Q: A phenylalanine on a helix, close to a strand, is the landmark of this site. The target is a PqqD family protein from Bacteroidota, and the binder is a nanobody.

Target: MADLKSVPLQSPSVVTRKTGNEYILVPVTDNIADMNSVYTLNETGAFLWELIDGENNIEDMIEALIREYDIDEANATTDVFEFISEMHKYLIINE

Starting nanobody: QVQLQESGGGLVMTGGSLRLSCAVSGRTISDLVMAWFRQAPGKEREFVSGMLANVGITYSADSVKDRFTISRDKTKNTVYLQMNSLKPEDTAVYYCAAKESAIQRRSTDEDDYDYWGQGTQVTVSS

Co-folded model of the target and the binder:
């Protein structure tokens, strides 16, 4: 599905609410928030979410994760692809 | 590696209460979606109650939502299930389950959970 050159973009149908260190993504349809379908992000998820800006491709995200958390490339690749796959599944990002 | 250990099960009379505990090791519960499932003899395992543990958002099956409350203690890295007004149909082995994911959402599907405890027996007698 996703490849290294894909450039994801945060969906306009999802709004981000930050409370302290907590990231909550709330789906919005016709300006109505769906509080029954919210998503929350852990620290790693919030880091990756902020990289989804329409300019970073998947390879850029993998490199950023390696630098930030000092993990090997295989694990970083797996983590990013799993994150992107779930975000696509939930319709939270566009390509 | 995430490990889950349930406790607090036992025998209780109809109308009674029990509090189950799930001690979590290997990962902070703030990184996990936590849930309780149960399995009665001869039946499929079913969802009981769950929590997005980073923010404390909870959800429960309709059959128990007025009687069971899921909660957490971050300092003890433990999740609880307070069960009130127990009925014989609540008799089951209760399992704690967890999903480790950078993005968390409510899930009642047992196949979404990666880690499971050994279970604790709850028996509600007439």
């Amino acid at each position: 599905m996703a490849d290294l050159k894909s450039v994801p973009l945060q969906s306009p149908s999802v709004v981000t609410r930050k409370t302290g260190n907590e990231y909550i993504l709330v789906p919005v349809t016709d300006n109505i928030a769906d509080m029954n379908s919210v998503y929350t992000l852990n620290e790693t998820g919030a880091f990756l979410w902020e990289l989804i800006d329409g300019e970073n491709n998947i390879e850029d995200m993998i490199e950023a994760l390696i630098r930030e958390y000092d993990i090997d490339e295989a694990n970083a690749t797996t983590d990013v692809f799993e994150f992107i796959s779930e975000m696509h599944k939930y319709l939270i990002i566009n390509e | 590696q995430v490990q889950l250990q349930e406790s607090g099960g036992g025998l209780v009379m109809t109308g009674g209460s029990l509090r189950l505990s799930c001690a979590v090791s290997g990962r902070t519960i703030s990184d996990l979606v936590m849930a309780w499932f149960r399995q009665a003899p001869g039946k499929e395992r079913e969802f009981v109650s769950g929590m997005l543990a980073n923010v404390g958002i909870t959800y429960s099956a309709d059959s128990v939502k007025d009687r069971f409350t899921i909660s957490r203690d971050k300092t003890k890295n433990t999740v609880y299930l307070q069960m009130n007004s127990l009925k014989p149909e609540d008799t089951a082995v209760y399992y704690c389950a967890a999903k480790e994911s950078a993005i968390q959402r409510r899930s009642t599907d047992e196949d979404d959970y990666d880690y499971w405890g050994q279970g604790t027996q709850v028996t509600v007698s007439s």

What is the evidence on its mutants?

A: Every structure and outcome here is a model's prediction, with no laboratory measurement behind it. Each mutant of the nanobody is compared with the baseline, the best design so far. The starting design has no reliable placement on the target, so its contacts are unknown.

Q: What happens to binding when the nanobody carries p.Ile103His, in CDR3?

A: Binding probably deteriorates. A polar ring replaces a hydrophobic side chain, but the placement stays uncertain, so no contact explains the loss.

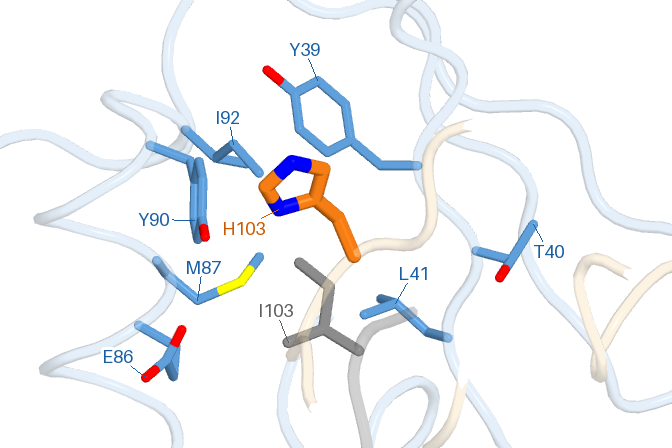
Binder mutation p.Ile103His, with the old side chain gray, the new one orange, and target residues including Tyr39, Met87 and Tyr90 blue. Here and below, any dashes link polar atoms that lie close in one sampled model; the text goes by what most predictions agree on, which may be fewer bonds.

Q: Does p.Val55Phe/p.Ile57Val, in CDR2, improve binding, or is it a liability?

A: It's a predicted liability. One side chain grows and the other shrinks, and without a dependable complex neither can be blamed.

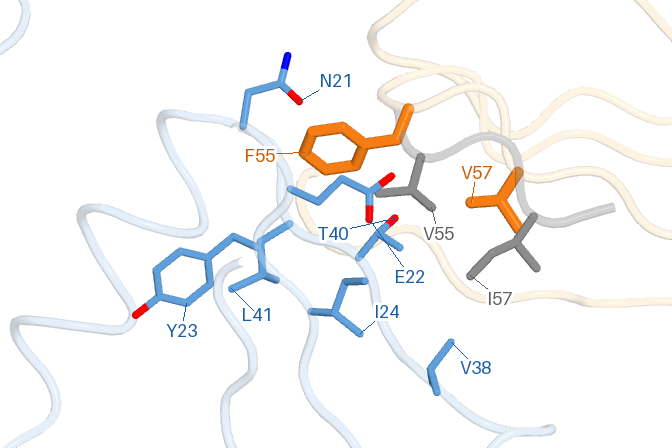
Mutations p.Val55Phe/p.Ile57Val with target Glu22, Ile24 and Thr40.

Q: Good or bad for binding: p.Ser101Asn, in CDR3?

A: Bad, by prediction. The larger amide leaves the nanobody's position unresolved, and the reason is unclear.

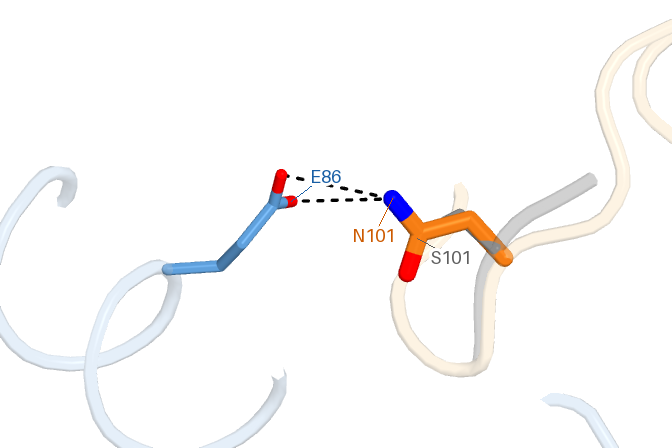
Mutation p.Ser101Asn with target Glu86.

Q: Quick check on p.Ala102Pro/p.Arg105Gln, both in CDR3: gain, loss, or wash?

A: A computed loss. Proline restricts the backbone and glutamine removes a charge, but there is no trustworthy structure to show which matters.

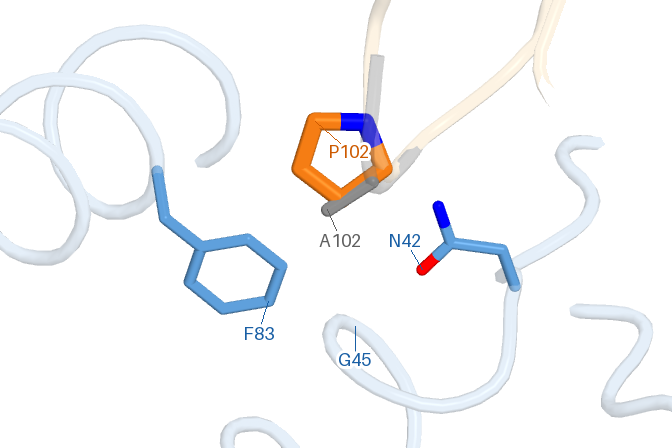
Mutation p.Ala102Pro with target Asn42, Gly45 and Phe83.

Q: True or false: the p.Val55Ile mutant binds less tightly than the baseline.

A: False; predicted binding is roughly equal. One extra carbon does not settle the placement, and valine stays.

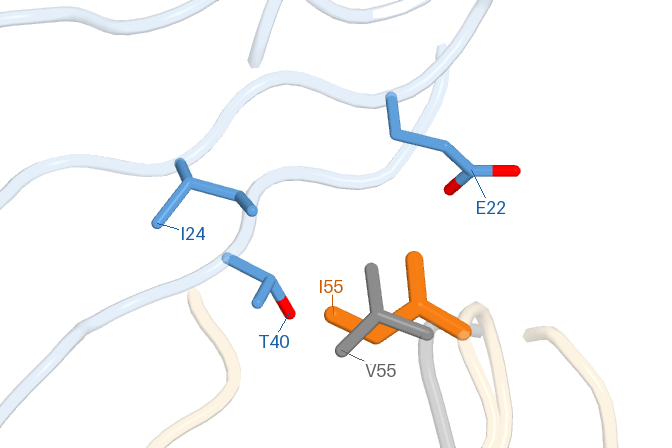
Mutation p.Val55Ile with target Glu22, Ile24 and Thr40.

Q: What happens with p.Asn54Glu/p.Ser101Tyr, spanning CDR2 and CDR3?

A: Binding probably weakens. A negative charge and a bulky ring arrive together, with no reliable contacts to separate their effects. The starting design remains the baseline.

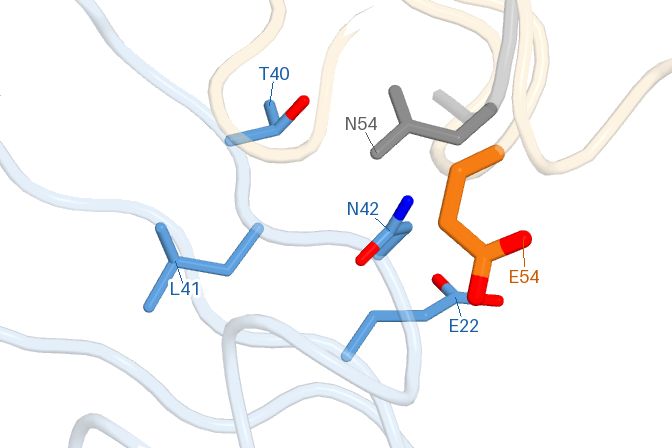
Mutation p.Asn54Glu with target Glu22, Thr40 and Asn42.

Q: Does p.Ala102Met/p.Ile103Val, in CDR3, help or hurt?

A: It greatly improves predicted binding and becomes the baseline. The nanobody now has a defined placement. Its Met102 forms a backbone-to-backbone hydrogen bond with target Asn42 and lies against that residue, Thr44, Asp79, Glu82 and Phe83, the landmark phenylalanine. Binder Val103 nestles among target Tyr39, Leu41, Phe83, Met87 and Tyr90.

Flexible methionine plausibly reaches surface that alanine cannot, while compact valine fits the hydrophobic patch between strand and helix. The credit belongs to the pair, since both change at once.

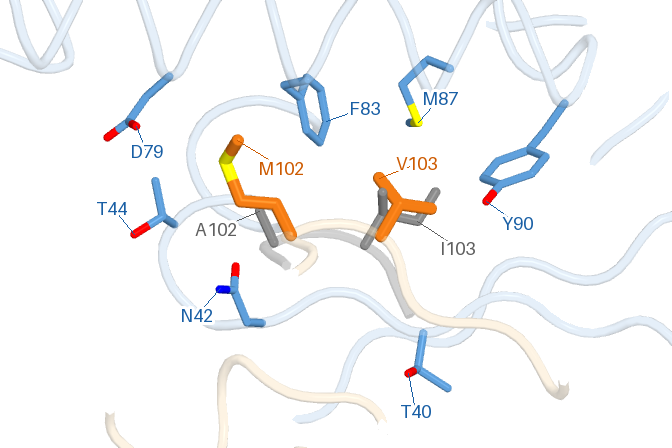
Mutations p.Ala102Met/p.Ile103Val with target Asn42, Phe83, Met87 and Tyr90.

Q: In this baseline, Val55 touches target Glu22 and Thr40, and Val103 occupies that patch. Good or bad: p.Val55Leu/p.Val103Ile?

A: Bad, in the model. Leu55 additionally reaches target Thr19 and Ile24, and Ile103 adds target Glu86. Touching more need not mean fitting better: the patch may prefer valine, though leucine could equally be responsible.

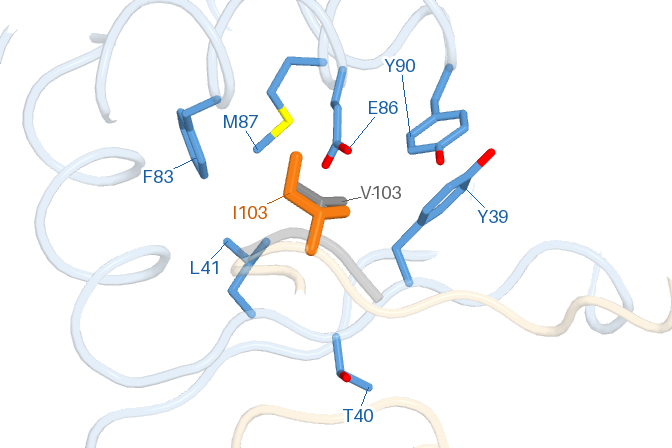
Mutation p.Val103Ile with target Tyr39, Phe83, Glu86 and Tyr90.

Q: Binder Arg105 rests against target Tyr39 and Tyr90. Is p.Arg105Met a gain, loss, or wash?

A: A predicted loss. Methionine still meets both tyrosines, so contact alone doesn't explain it. Their aromatic rings may favor arginine's flat, positively charged tip.

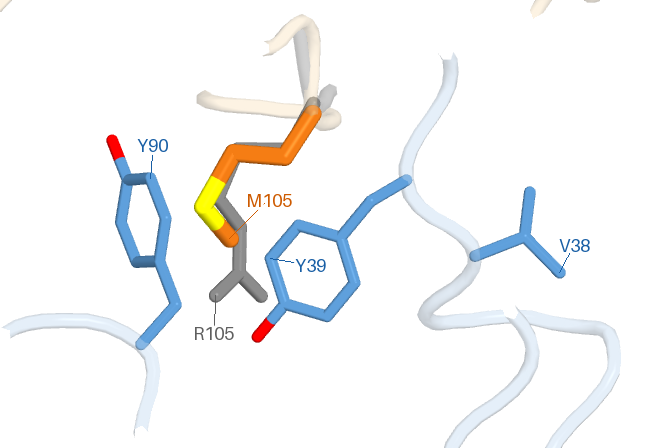
Mutation p.Arg105Met with target Val38, Tyr39 and Tyr90.

Q: Leu52 in CDR2 grazes target Thr40, and Arg106 in CDR3 just brushes target Met35 and Asn36. True or false: p.Leu52Thr/p.Arg106Tyr binds less tightly than the baseline.

A: True, it is predicted to bind far less tightly. The nanobody loses its defined placement. Such faint contacts hardly account for that, and either mutation could be the cause.

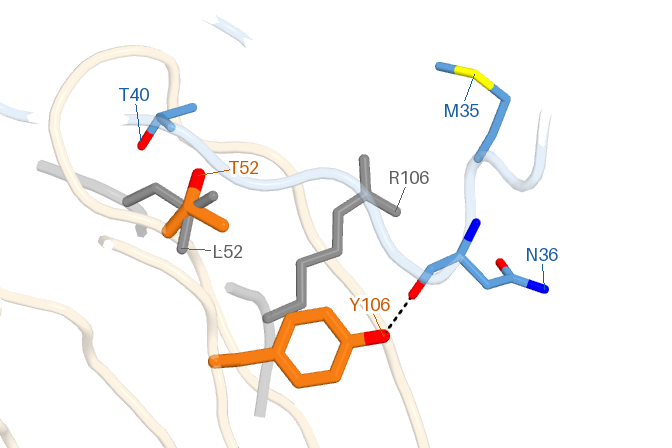
Mutations p.Leu52Thr/p.Arg106Tyr with target Met35, Asn36 and Thr40.

Q: What happens with p.Arg106Tyr alone, replacing the arginine that skims target Met35 and Asn36?

A: Binding probably deteriorates sharply. Tyr106 leans on target Asn36, while binder Val103 gains contact with target Glu86 and binder Arg105 with target Ser37. These additions don't explain the loss. Arginine might support the loop's shape or complement the target's overall negative charge.

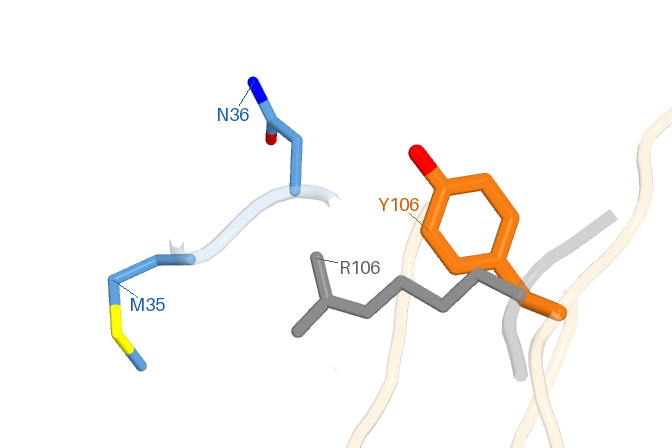
Mutation p.Arg106Tyr with target Met35 and Asn36.

Q: Binder Val55 meets target Glu22 and Thr40, and binder Ser101 hydrogen-bonds to target Glu86. Is p.Val55Ile/p.Ser101Ile an improvement or a liability?

A: Neither; it's predicted to be neutral, and the baseline stands. Ile55 adds target Ile24, and Ile101 touches Glu86 without the hydrogen bond. Elsewhere, binder Lys74 gains a salt bridge to target Glu22, binder Val103 reaches Glu86, and binder Asp31 trades its hydrogen bond to target Asn42 for simple contact. The gains and losses may cancel.

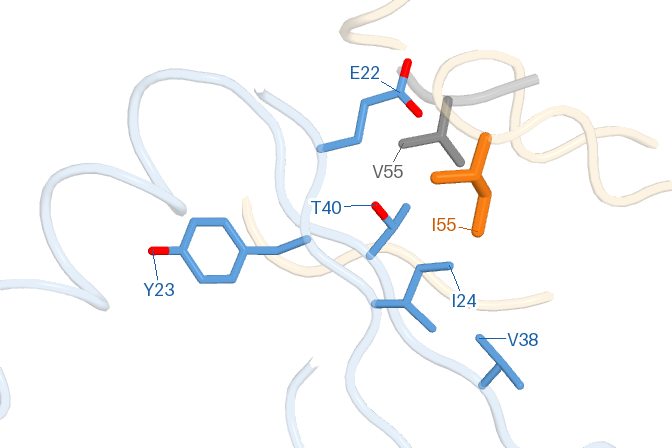
Mutation p.Val55Ile with target Glu22, Ile24 and Thr40.

Q: Ser30, in CDR1, scarcely reaches target Asn42. Good or bad: p.Ser30Thr?

A: Neither, as modelled, so serine stays. Threonine's contact is just as marginal, suggesting its extra methyl has little to do at the interface's edge.

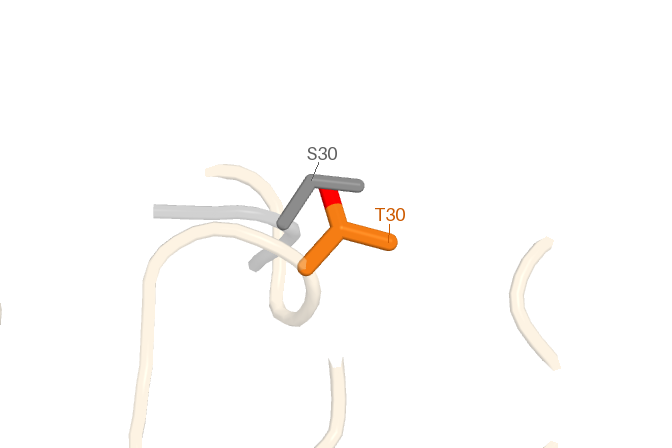
Mutation p.Ser30Thr, with no target residue near enough to draw.

Q: Back to binder Arg105, against target Tyr39 and Tyr90. Gain, loss, or wash for p.Arg105Gln alone?

A: An expected loss. Glutamine keeps Tyr39 but gives up Tyr90. Since methionine keeps both and also fares worse, the missing charged group is the likelier common cause.

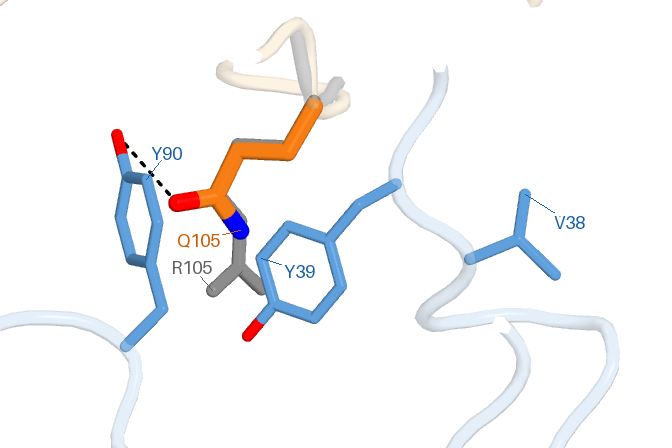
Mutation p.Arg105Gln with target Val38, Tyr39 and Tyr90.

Q: Gln104, in CDR3, shares a backbone-to-backbone hydrogen bond with target Thr40. True or false: p.Gln104Leu binds less tightly than the baseline.

A: False; it is predicted to bind more tightly and becomes the baseline. Leu104 keeps the bond and also packs against Thr40. Binder Arg105 gains a hydrogen bond to target Tyr90, and binder Asp31 settles against target Asn42. A backbone bond leaves the side chain free to vary, and leucine likely suits threonine's nonpolar portion better than an amide does.

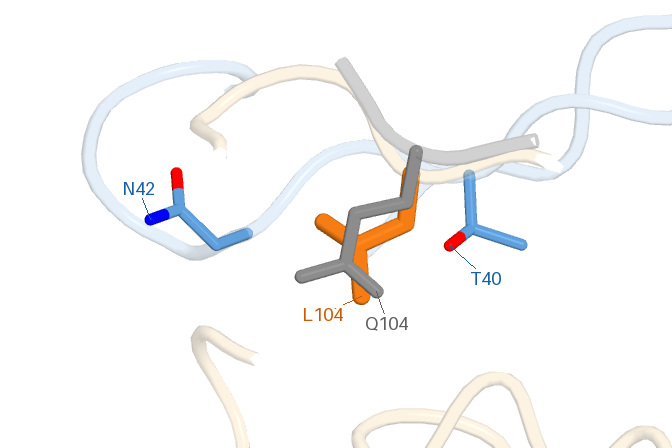
Mutation p.Gln104Leu with target Thr40 and Asn42.

Q: Binder Met102 now touches target Asn42, Thr44, Asp79 and Phe83, keeping its backbone bond to Asn42. What happens with p.Met102Ser?

A: Binding probably falls steeply, and the placement becomes uncertain. Serine could offer the same backbone bond, which suggests that methionine's long, nonpolar side chain anchors the loop.

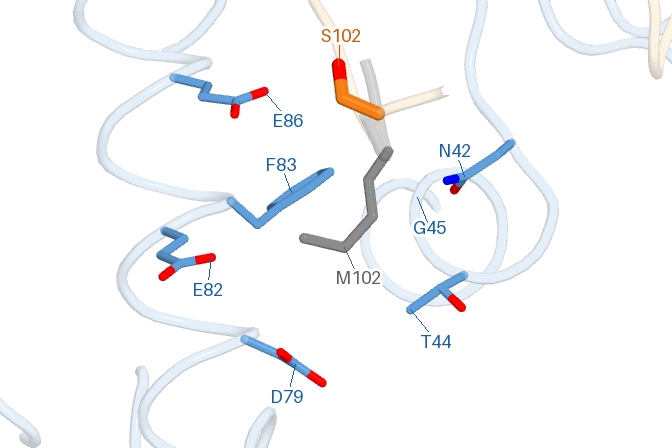
Mutation p.Met102Ser with target Asn42, Thr44, Asp79 and Phe83.

Q: Binder Leu52 now sits against target Thr40. Does p.Leu52Val improve binding, or is it a liability?

A: It's a large predicted liability. Valine still touches Thr40, so the contacts leave this unexplained. A shorter side chain that branches near the backbone may support the binding loops less well, which could also apply to the earlier threonine.

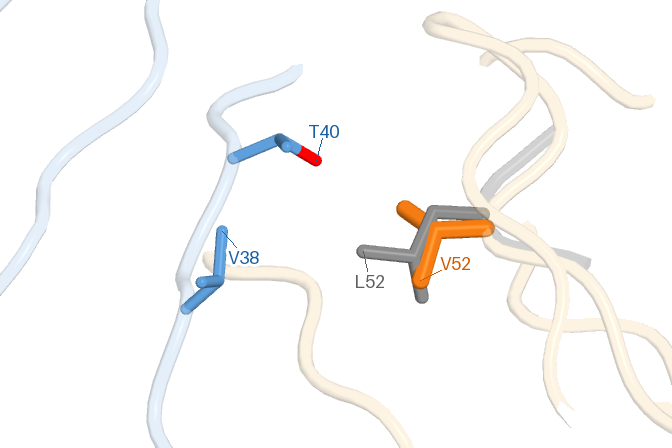
Mutation p.Leu52Val with target Val38 and Thr40.

Q: Which design comes out best overall?

A: The one carrying p.Ala102Met/p.Ile103Val/p.Gln104Leu. It is predicted to bind far better than the start, with moderate confidence in its interface.

Final nanobody: QVQLQESGGGLVMTGGSLRLSCAVSGRTISDLVMAWFRQAPGKEREFVSGMLANVGITYSADSVKDRFTISRDKTKNTVYLQMNSLKPEDTAVYYCAAKESMVLRRSTDEDDYDYWGQGTQVTVSS

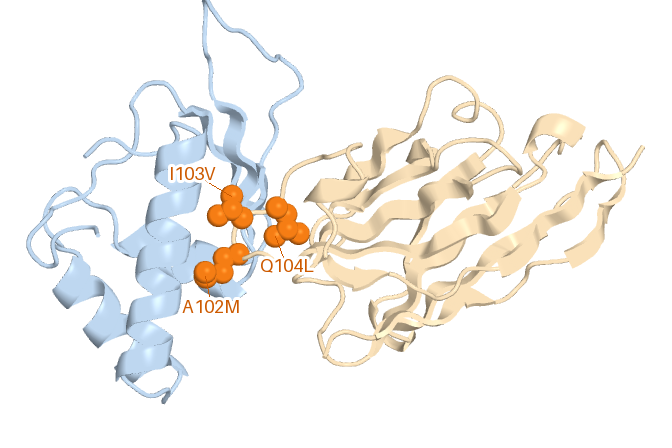
The final complex, with the target pale blue, the binder pale orange and the side chains that differ from the start as orange spheres.

Q: What does this target want from a binder?

A: The predictions favor a hydrophobic CDR3 stretch whose backbone hydrogen-bonds to target Thr40 and Asn42. That means long, nonpolar methionine at binder position 102 against target Phe83, compact valine at 103 in the hydrophobic patch, and leucine at 104 over Thr40. They also favor arginine at 105, beside target Tyr39 and Tyr90, and keeping binder Arg106 and Leu52 despite their modest contacts.

Around this core, binder Asn54 hydrogen-bonds to target Thr40 and the backbone of Leu41, binder Asp31 to target Asn42, and binder Ser101 to target Glu86, though none is shown to be essential. Threonine at binder position 30 and isoleucine at 55 appear tolerated.

The predictions argue most strongly against serine at 102, tyrosine at 106 and valine at 52, and also against the uncharged replacements tried at 105. They favor side chains that suit the local shape and chemistry over those that merely touch more of the target.